User: The target is a tetrapod PRELI/MSF1 domain-containing protein: MGVVLDVKNVYRYPFQEVVNSYLNKFSILNVPNVYLEEESWLDMKTRVMTLKSRCLTWAQYASLNEESVYRECKDNPNWTEFIQRGTISITGAGILNCVLETFAYTFLKQGVKKSISIMETILQERYGCPFS

The starting nanobody, numbered sequentially like the target, is: QVQLVESGGGLVQAGGSLRLSCAASGSISSMNIMGWYRQAPGKQRELVAAINTEGITKYADSVKGRFTISRDNAKNTVYLQMNSLKPGDTAVYYCNLLDFIGYELLAYWGQGTQVTVSS

Predicted starting complex, target first:
């Protein structure tokens, strides 16, 4: 049994600016001894970036996976849609599994809110005020 | 190093009430889960209730409506109000702390406090 968090956010910046800022976000969020496996696909012609990542640090206790899409908004080329699905399944903690899964949703939600805030900060610093 | 100190156990007649307390001392992160588990003789330890720092709770089905978990974040103390006690609630009750420090999860257990419900 696992926990799923679905997130949607719109960055009011063009696709290229959001993609450029994505890698900068990692340098700010540098967390030592956390190991991630990530695959990414970027199509500049269709202006879609897809990401799949898996956390390897706690693999014996938990499966943590994220799938994300950044895409130019259909109605506004100056805006970029972000859609993410994160999943956690806890299998190696014995009698604590159910409690950990129950609260994993809260921790995922807090982490995503922080990540979006950092990305918006990077975008404003690099590119100025967001498009209306 | 974290220590958990439980109190409030004892002997009570069926239908009565008890309030358990567990204080956590030492360095604890702002992201943690406190809870209560119980173990009756010959049975496996089972969840009773858990609560996070935001006040989100989880209860075992067998205690819903009768038990209430709460916490005082400033004191790092968790409470279990046990009402309408039944002989089947007789067990050793253990306090648990799950502390999230960076990317590590640390689990701490109290020594247990006996709750005995007489019919």
């Amino acid at each position: 049994m696992g926990v799923v968090l679905d997130v949607k956010n719109v960055y009011r910046y063009p696709f290229q600016e959001v993609v450029n800022s994505y890698l900068n976000k990692f340098s700010i969020l540098n967390v030592p001894n956390v190991y991630l496996e990530e695959e990414s696909w970027l199509d500049m012609k269709t202006r879609v970036m897809t990401l799949k990542s898996r956390c390897l640090t706690w693999a014996q206790y938990a499966s943590l996976n994220e799938e994300s899409v950044y895409r130019e908004c259909k109605d506004n080329p100056n805006w970029t849609e972000f859609i993410q699905r994160g999943t956690i399944s806890i299998t190696g903690a014995g009698i604590l599994n159910c409690v950990l899964e129950t609260f994993a949703y809260t921790f995922l939600k807090q982490g995503v809110k922080k990540s979006i805030s950092i990305m918006e900060t990077i975008l404003q610093e690099r590119y100025g005020c967001p498009f209306s | 190093q974290v220590q958990l100190v439980e109190s409030g156990g004892g002997l009570v007649q069926a239908g009565g009430s008890l309030r358990l307390s567990c204080a956590a001392s030492g360095s604890i992160s702002s992201m943690n889960i406190m809870g209560w588990y119980r173990q009756a003789p010959g049975k496996q330890r089972e969840l009773v209730a858990a609560i996070n720092t935001e006040g989100i709770t989880k209860y075992a089905d067998s205690v819903k409506g009768r038990f209430t978990i709460s916490r005082d974040n400033a004191k790092n103390t968790v409470y279990l109000q046990m009402n309408s006690l039944k002989p089947g609630d007789t067990a050793v009750y253990y306090c648990n702390l799950l502390d999230f420090i960076g990317y590590e999860l640390l689990a701490y257990w109290g020594q247990g406090t006996q709750v005995t419900v007489s019919s």

Advisor: All structures and outcomes here are model predictions, untested by experiment.

User: Is predicted binding worse or better with K58Y and E104V in the binder?

Advisor: Worse. Binder Lys58 in CDR2 lies against target Cys98 and Thr102, while Glu104 in CDR3 only grazes target Trp58. The variant cannot be placed reliably, so its contacts offer no explanation, and the starting design remains the running best.

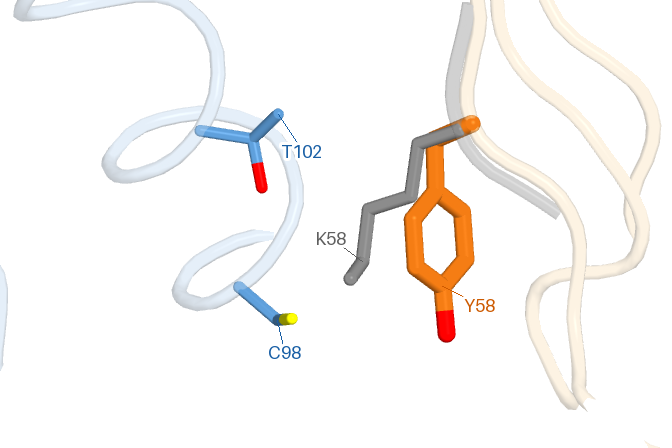
K58Y near target Cys98 and Thr102, with the old side chain gray, the new one orange and target residues blue. Dashes in these pictures mark polar contacts in a single prediction; a bond that most other predictions lack is treated as absent in the text.

User: Do F100Y and G102F weaken or strengthen the modelled grip?

Advisor: They strengthen it, and both carry forward. In CDR3, Tyr100 trades the old contact with target Leu100 for target Trp58 and Phe107. Gly102 had no lasting contact, whereas Phe102 reaches target Phe26 and Leu29. Binder Met31 also gains target Gln110. Burying more nonpolar surface probably helps, though neither swap is isolated.

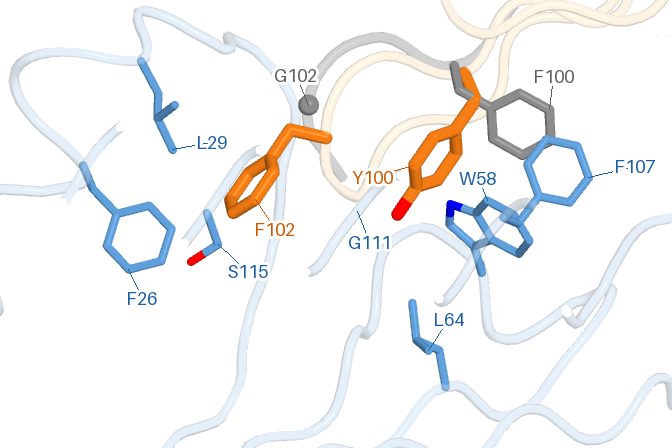
F100Y and G102F with target Phe26, Leu29, Trp58 and Phe107.

User: Tell me if A50V with Y100F compromises predicted binding.

Advisor: Yes, it does. The larger Val50 in CDR2 touches target Val99 instead of target Phe103. Removing the hydroxyl from binder Tyr100 leaves a ring that keeps target Phe107 but loses Trp58. Binder Ala107 picks up target Tyr61, apparently without compensating.

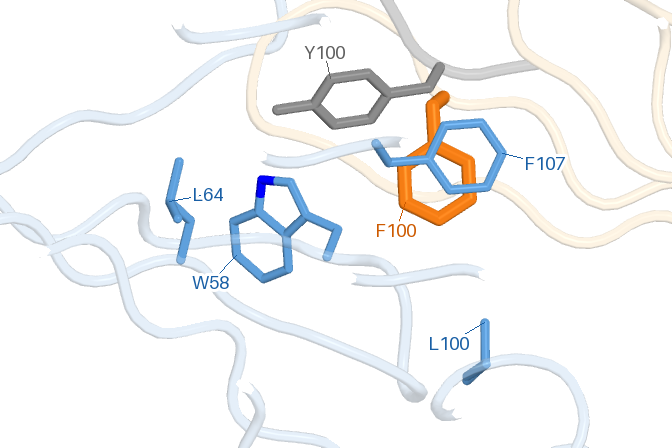
Y100F with target Trp58, Leu64, Leu100 and Phe107.

User: Is the Y100F, L105V variant a poorer predicted binder than the running best?

Advisor: Yes, a poorer one. Binder Tyr100 and Leu105 both rest on target Trp58, and Leu105 also meets target Leu100. A shorter valine might fall short of that patch, but no dependable pose emerges to check this.

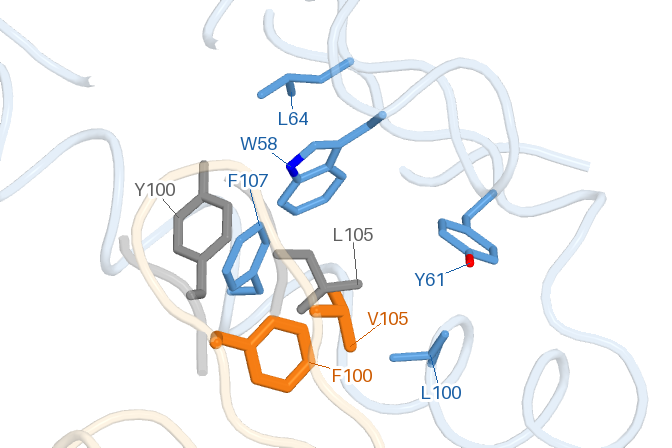
Y100F and L105V with target Trp58, Leu100 and Phe107.

User: Do Y100I and F102D improve the modelled fit at the interface?

Advisor: No, predicted binding worsens. Binder Ile100 keeps target Trp58 but gives up Phe107. Asp102 loses the ring's contacts with target Phe26 and Leu29, nonpolar partners ill suited to a carboxylate. Binder Tyr103 also leaves target Cys55 and Leu64, and binder Met31 leaves target Gln110.

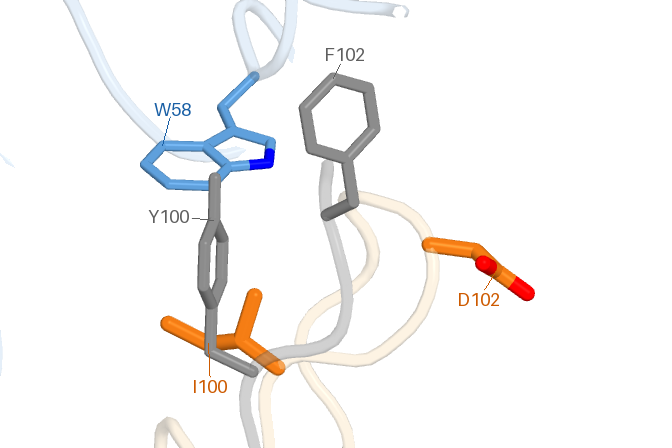
Y100I and F102D with target Trp58.

User: Is predicted binding preserved with M31K and I101L?

Advisor: No, it is greatly reduced. Binder Met31 in CDR1 touches target Gln110, while Ile101 in CDR3 has no stable partner. A new charge near target Lys114 could be unfavorable, but that is conjecture, since the variant's placement is uncertain.

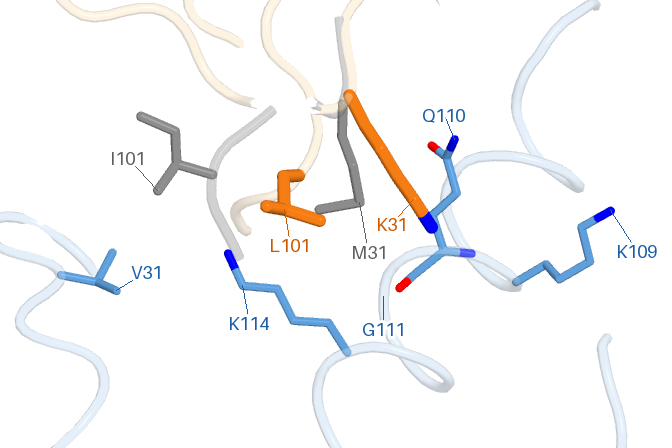
M31K and I101L near target Gln110, Gly111 and Lys114.

User: Is computed binding worse or better with L98Y and Y103N?

Advisor: Far worse, with no trustworthy pose. In CDR3, Leu98 sits against target Leu96. Binder Tyr103 contacts target Phe26, Val34, Leu36, Cys55 and Leu64, with a hydrogen bond to Glu66 and a backbone one to Trp58. Asparagine is probably too small and polar to replace it, though the bulkier Tyr98 may also interfere.

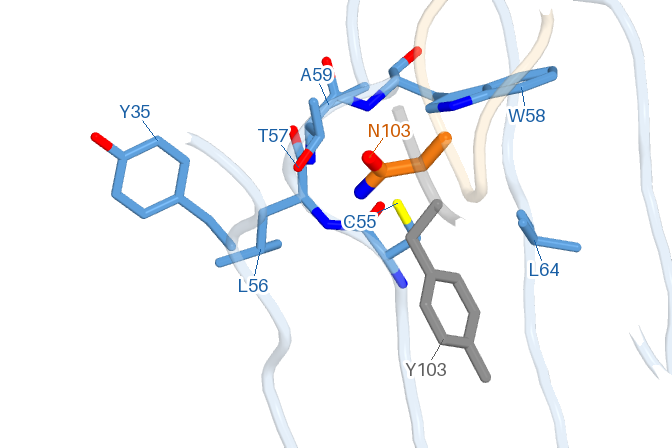
Y103N near target Cys55, Trp58 and Leu64.

User: Do Y100W and E104Y weaken or strengthen the predicted grip?

Advisor: Neither; it is essentially unchanged, and the running best stands. Binder Trp100 keeps target Phe107 and exchanges Trp58 for Ile88 and Leu100. Tyr104 settles against target Val31 and Val34, where glutamate only skimmed Asn33, Thr57 and Trp58. Binder Met31 adds target Gly111. The bigger rings seem tolerated together, but bring no net gain.

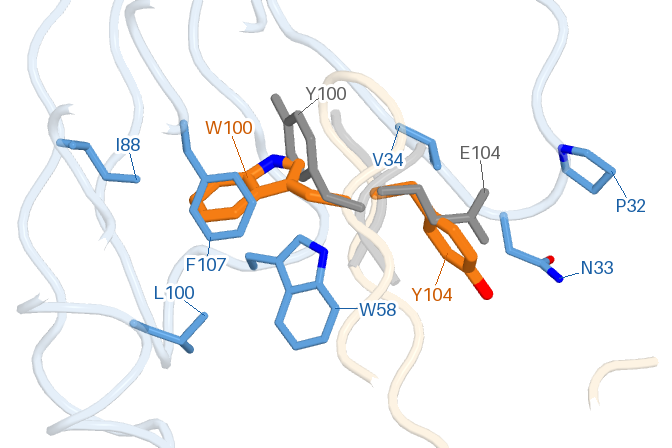
Y100W and E104Y with target Val34, Ile88, Leu100 and Phe107.

User: Tell me if A50T with L105M compromises modelled binding.

Advisor: Yes, severely. Binder Ala50 lies against target Phe103, and binder Leu105 against target Trp58 and Leu100. Threonine adds bulk and polarity, while methionine is more flexible than leucine. Either might disturb these nonpolar contacts, but the pose is too uncertain to tell.

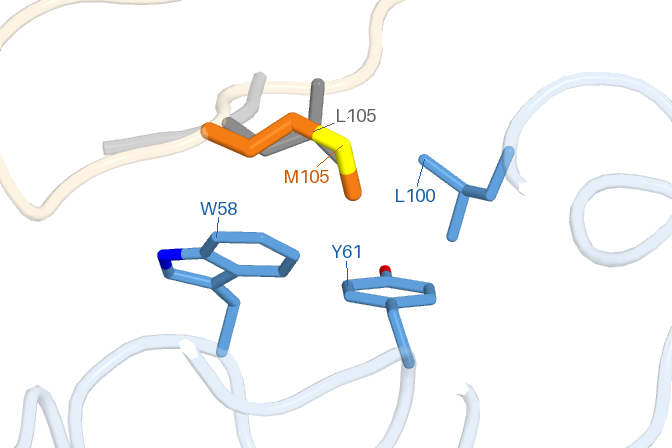
L105M with target Trp58, Tyr61 and Leu100.

User: Is the N52H, Y100N variant expected to bind more poorly than the running best?

Advisor: Yes, more poorly. His52 in CDR2 keeps target Phe103 and adds Thr106. Binder Asn100 retains target Phe107 but loses Trp58, and binder Tyr103 loses target Leu64. Putting a small amide in place of a ring among nonpolar residues may outweigh the added contact.

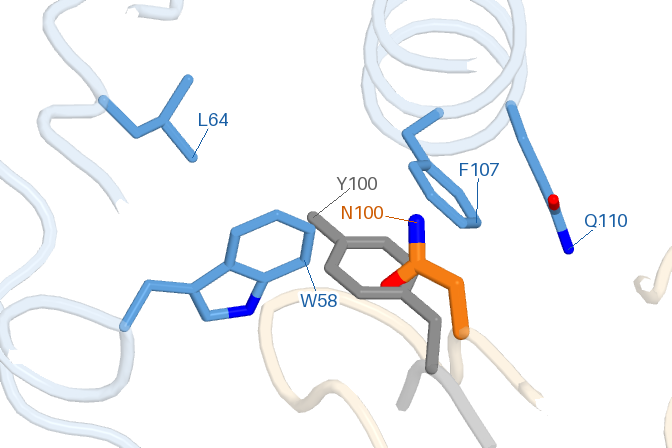
Y100N with target Trp58, Leu64 and Phe107.

User: Do N52Y and L105Y improve the computed fit?

Advisor: No, predicted binding worsens sharply. Binder Asn52 already touches target Phe103, and binder Leu105 already reaches target Trp58 and Leu100. Tyrosines could crowd those sites, although no reliable structure of the variant shows it.

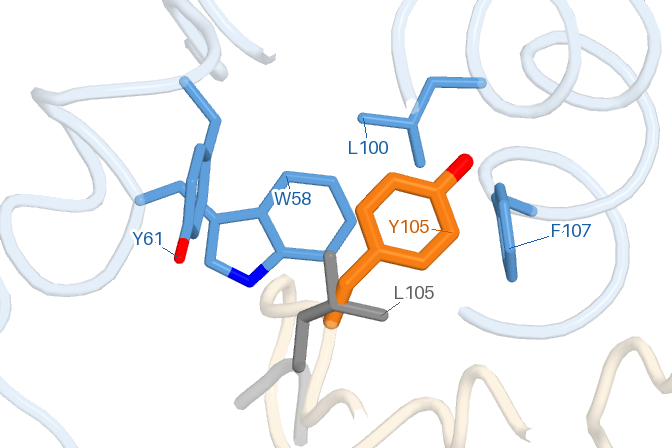
L105Y near target Trp58, Tyr61, Leu100 and Phe107.

User: Is modelled binding preserved with I33L and A50I?

Advisor: No, it drops steeply, and the placement becomes unreliable. Binder Ile33 in CDR1 covers target Val99, Phe103 and Phe107 along a helix, with binder Ala50 also touching that Phe103. Every larger residue tried at 50 comes in a weaker variant, suggesting limited room, though always alongside another swap.

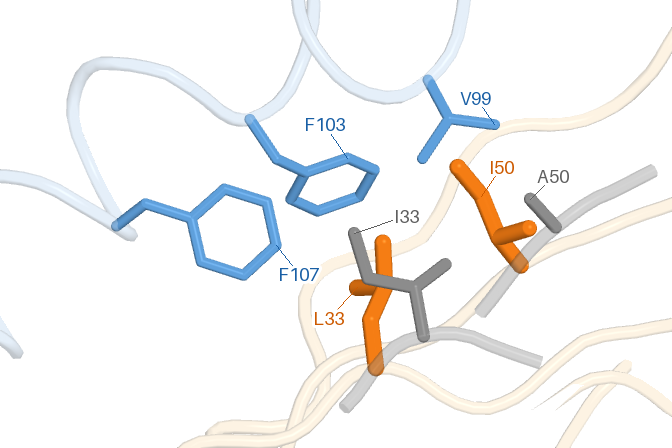
I33L and A50I with target Val99, Phe103 and Phe107.

User: Is predicted binding worse or better with N32I and E104L?

Advisor: Far better, making this the running best. Asn32 in CDR1 had no lasting partner, but Ile32 meets target Phe107 and Gln110. Leu104 nestles among target Phe26, Val34, Leu36 and Cys55, a nonpolar patch that plausibly suits it better than glutamate.

The binder also repositions, further blurring the credit. Its Tyr100 leaves target Trp58 for Leu64 and a hydrogen bond to Glu66, and its Asn52 gains target Thr106. Binder Met31 and Tyr103 lose target Gln110 and Val34, respectively.

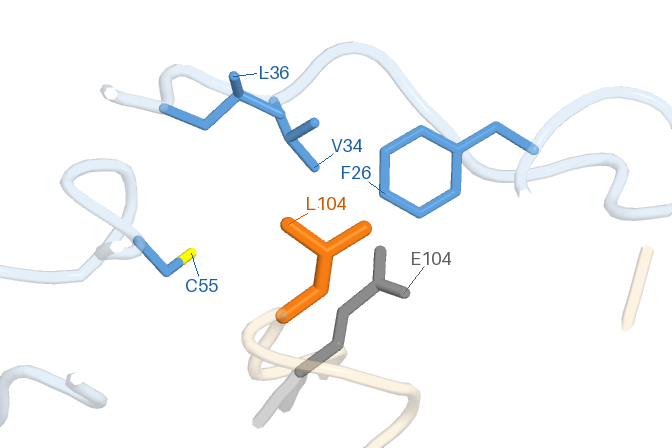
E104L with target Phe26, Val34, Leu36 and Cys55.

User: Do S30G and F102K weaken or strengthen the computed grip?

Advisor: They weaken it greatly. Gly30 in CDR1 loses serine's contact with target Lys114. Binder Phe102 had rested against target Tyr22, Lys25, Ser115, Ile118 and Met119, its backbone hydrogen-bonded to Ser115. Lys102 instead forms a salt bridge with target Glu66 but sits near the like-charged Lys25. The pose moves, and binder Ile32 loses target Phe107 and Gln110. The salt bridge seemingly cannot repay the lost packing.

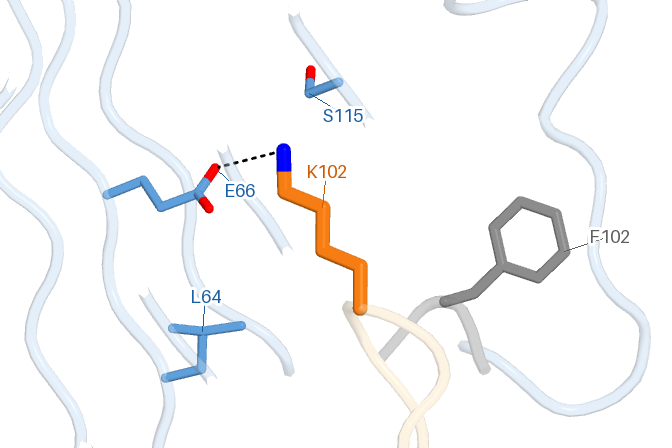
F102K with target Leu64, Glu66 and Ser115.

User: Tell me if I33D with A107Y compromises expected binding.

Advisor: Yes, badly. Asp33 puts a charge where binder Ile33 met target Val99, Phe103 and Phe107, and burying it would be costly. Tyr107 adds a large ring to CDR3 where alanine already touched target Trp58. Without a credible pose, both explanations remain tentative.

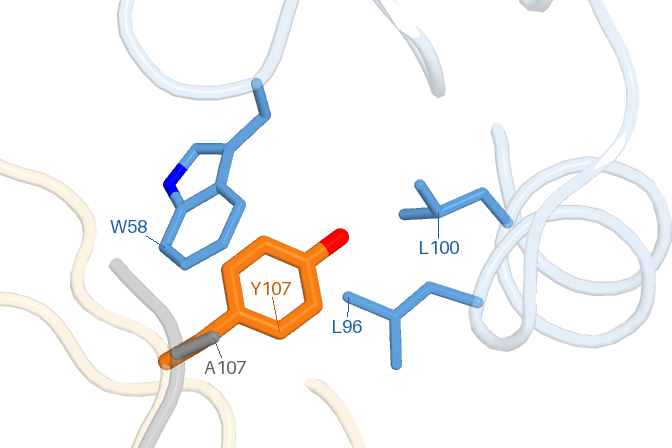
A107Y near target Trp58, Leu96 and Leu100.

User: Is the I56A, F102H variant a poorer predicted binder than the running best?

Advisor: Yes, much poorer. Ala56 in CDR2 trims away most of the side chain that touched target Phe103. Binder His102 keeps a ring, but is smaller and more polar than the phenylalanine beside target Tyr22, Ile118 and Met119. Lost nonpolar packing is a plausible cause, though the variant's position is unresolved.

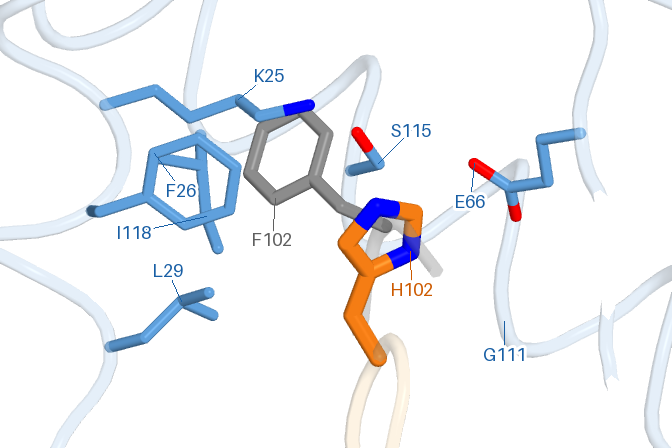
F102H with target Lys25, Phe26, Ser115 and Ile118.

User: Do E54T and Y108I improve the modelled complementarity?

Advisor: No, predicted binding is far worse. Binder Glu54 in CDR2 only brushes target Thr106, as Tyr108 in CDR3 does target Pro32. These faint contacts do not explain the loss, and the variant has no convincing pose.

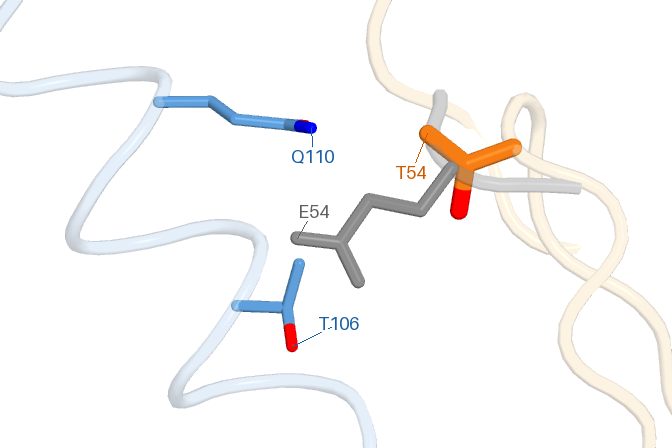
E54T with target Thr106 and Gln110.

User: Is computed binding preserved with I28V and I33V?

Advisor: Preserved and greatly improved, so both CDR1 swaps carry forward. Val28 drops a marginal contact with target Lys114, while Val33 keeps target Val99, Phe103 and Phe107. Binder Ile32 gains target Thr106, and binder Leu98 trades target Leu100 for Val99 and Phe107. Binder Ala50 loses target Val99, and Tyr100 its hydrogen bond to target Glu66. Smaller side chains may let the binder seat better, but the contacts do not clearly explain so large a gain.

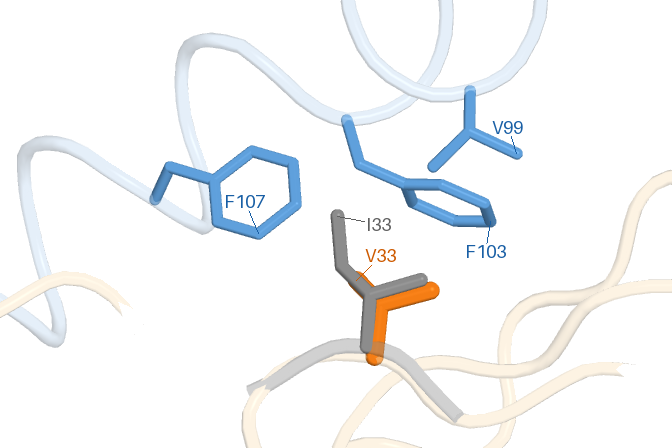
I33V with target Val99, Phe103 and Phe107.

User: Which design is best overall?

Advisor: That last variant, which combines I28V, N32I, I33V, F100Y, G102F and E104L. It is predicted to bind far better than the start, with a confidently modelled interface: QVQLVESGGGLVQAGGSLRLSCAASGSVSSMIVMGWYRQAPGKQRELVAAINTEGITKYADSVKGRFTISRDNAKNTVYLQMNSLKPGDTAVYYCNLLDYIFYLLLAYWGQGTQVTVSS

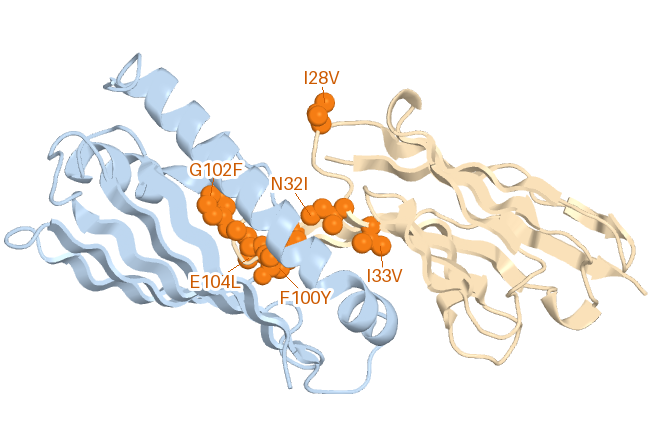
The final complex, with the target pale blue, the binder pale orange and side chains that differ from the start as orange spheres.

User: What does this target want from a binder?

Advisor: The predictions favor compact nonpolar side chains against the target helix bearing Val99, Phe103 and Phe107. Binder Ile32, Val33, Ile56 and Leu98 supply them, while binder Asn52 hydrogen-bonds to target Thr106. Framework Tyr37, Arg45 and Trp109 cover target Ile95.

In CDR3, they favor a large aromatic at 100 against target Phe107, and phenylalanine at 102 against target Leu29 and Ile118. Binder Tyr103 spans the target's strands and hydrogen-bonds to its Glu38 and Glu66. Leucine suits 104, beside target Phe26 and Leu36, and 105, beside target Trp58 and Leu100.

They disfavor charge at binder positions 33 and 102, small polar residues at 100 and 103, extra bulk at 50 and replacing Leu105. Because every variant pairs two swaps, each preference is an inference.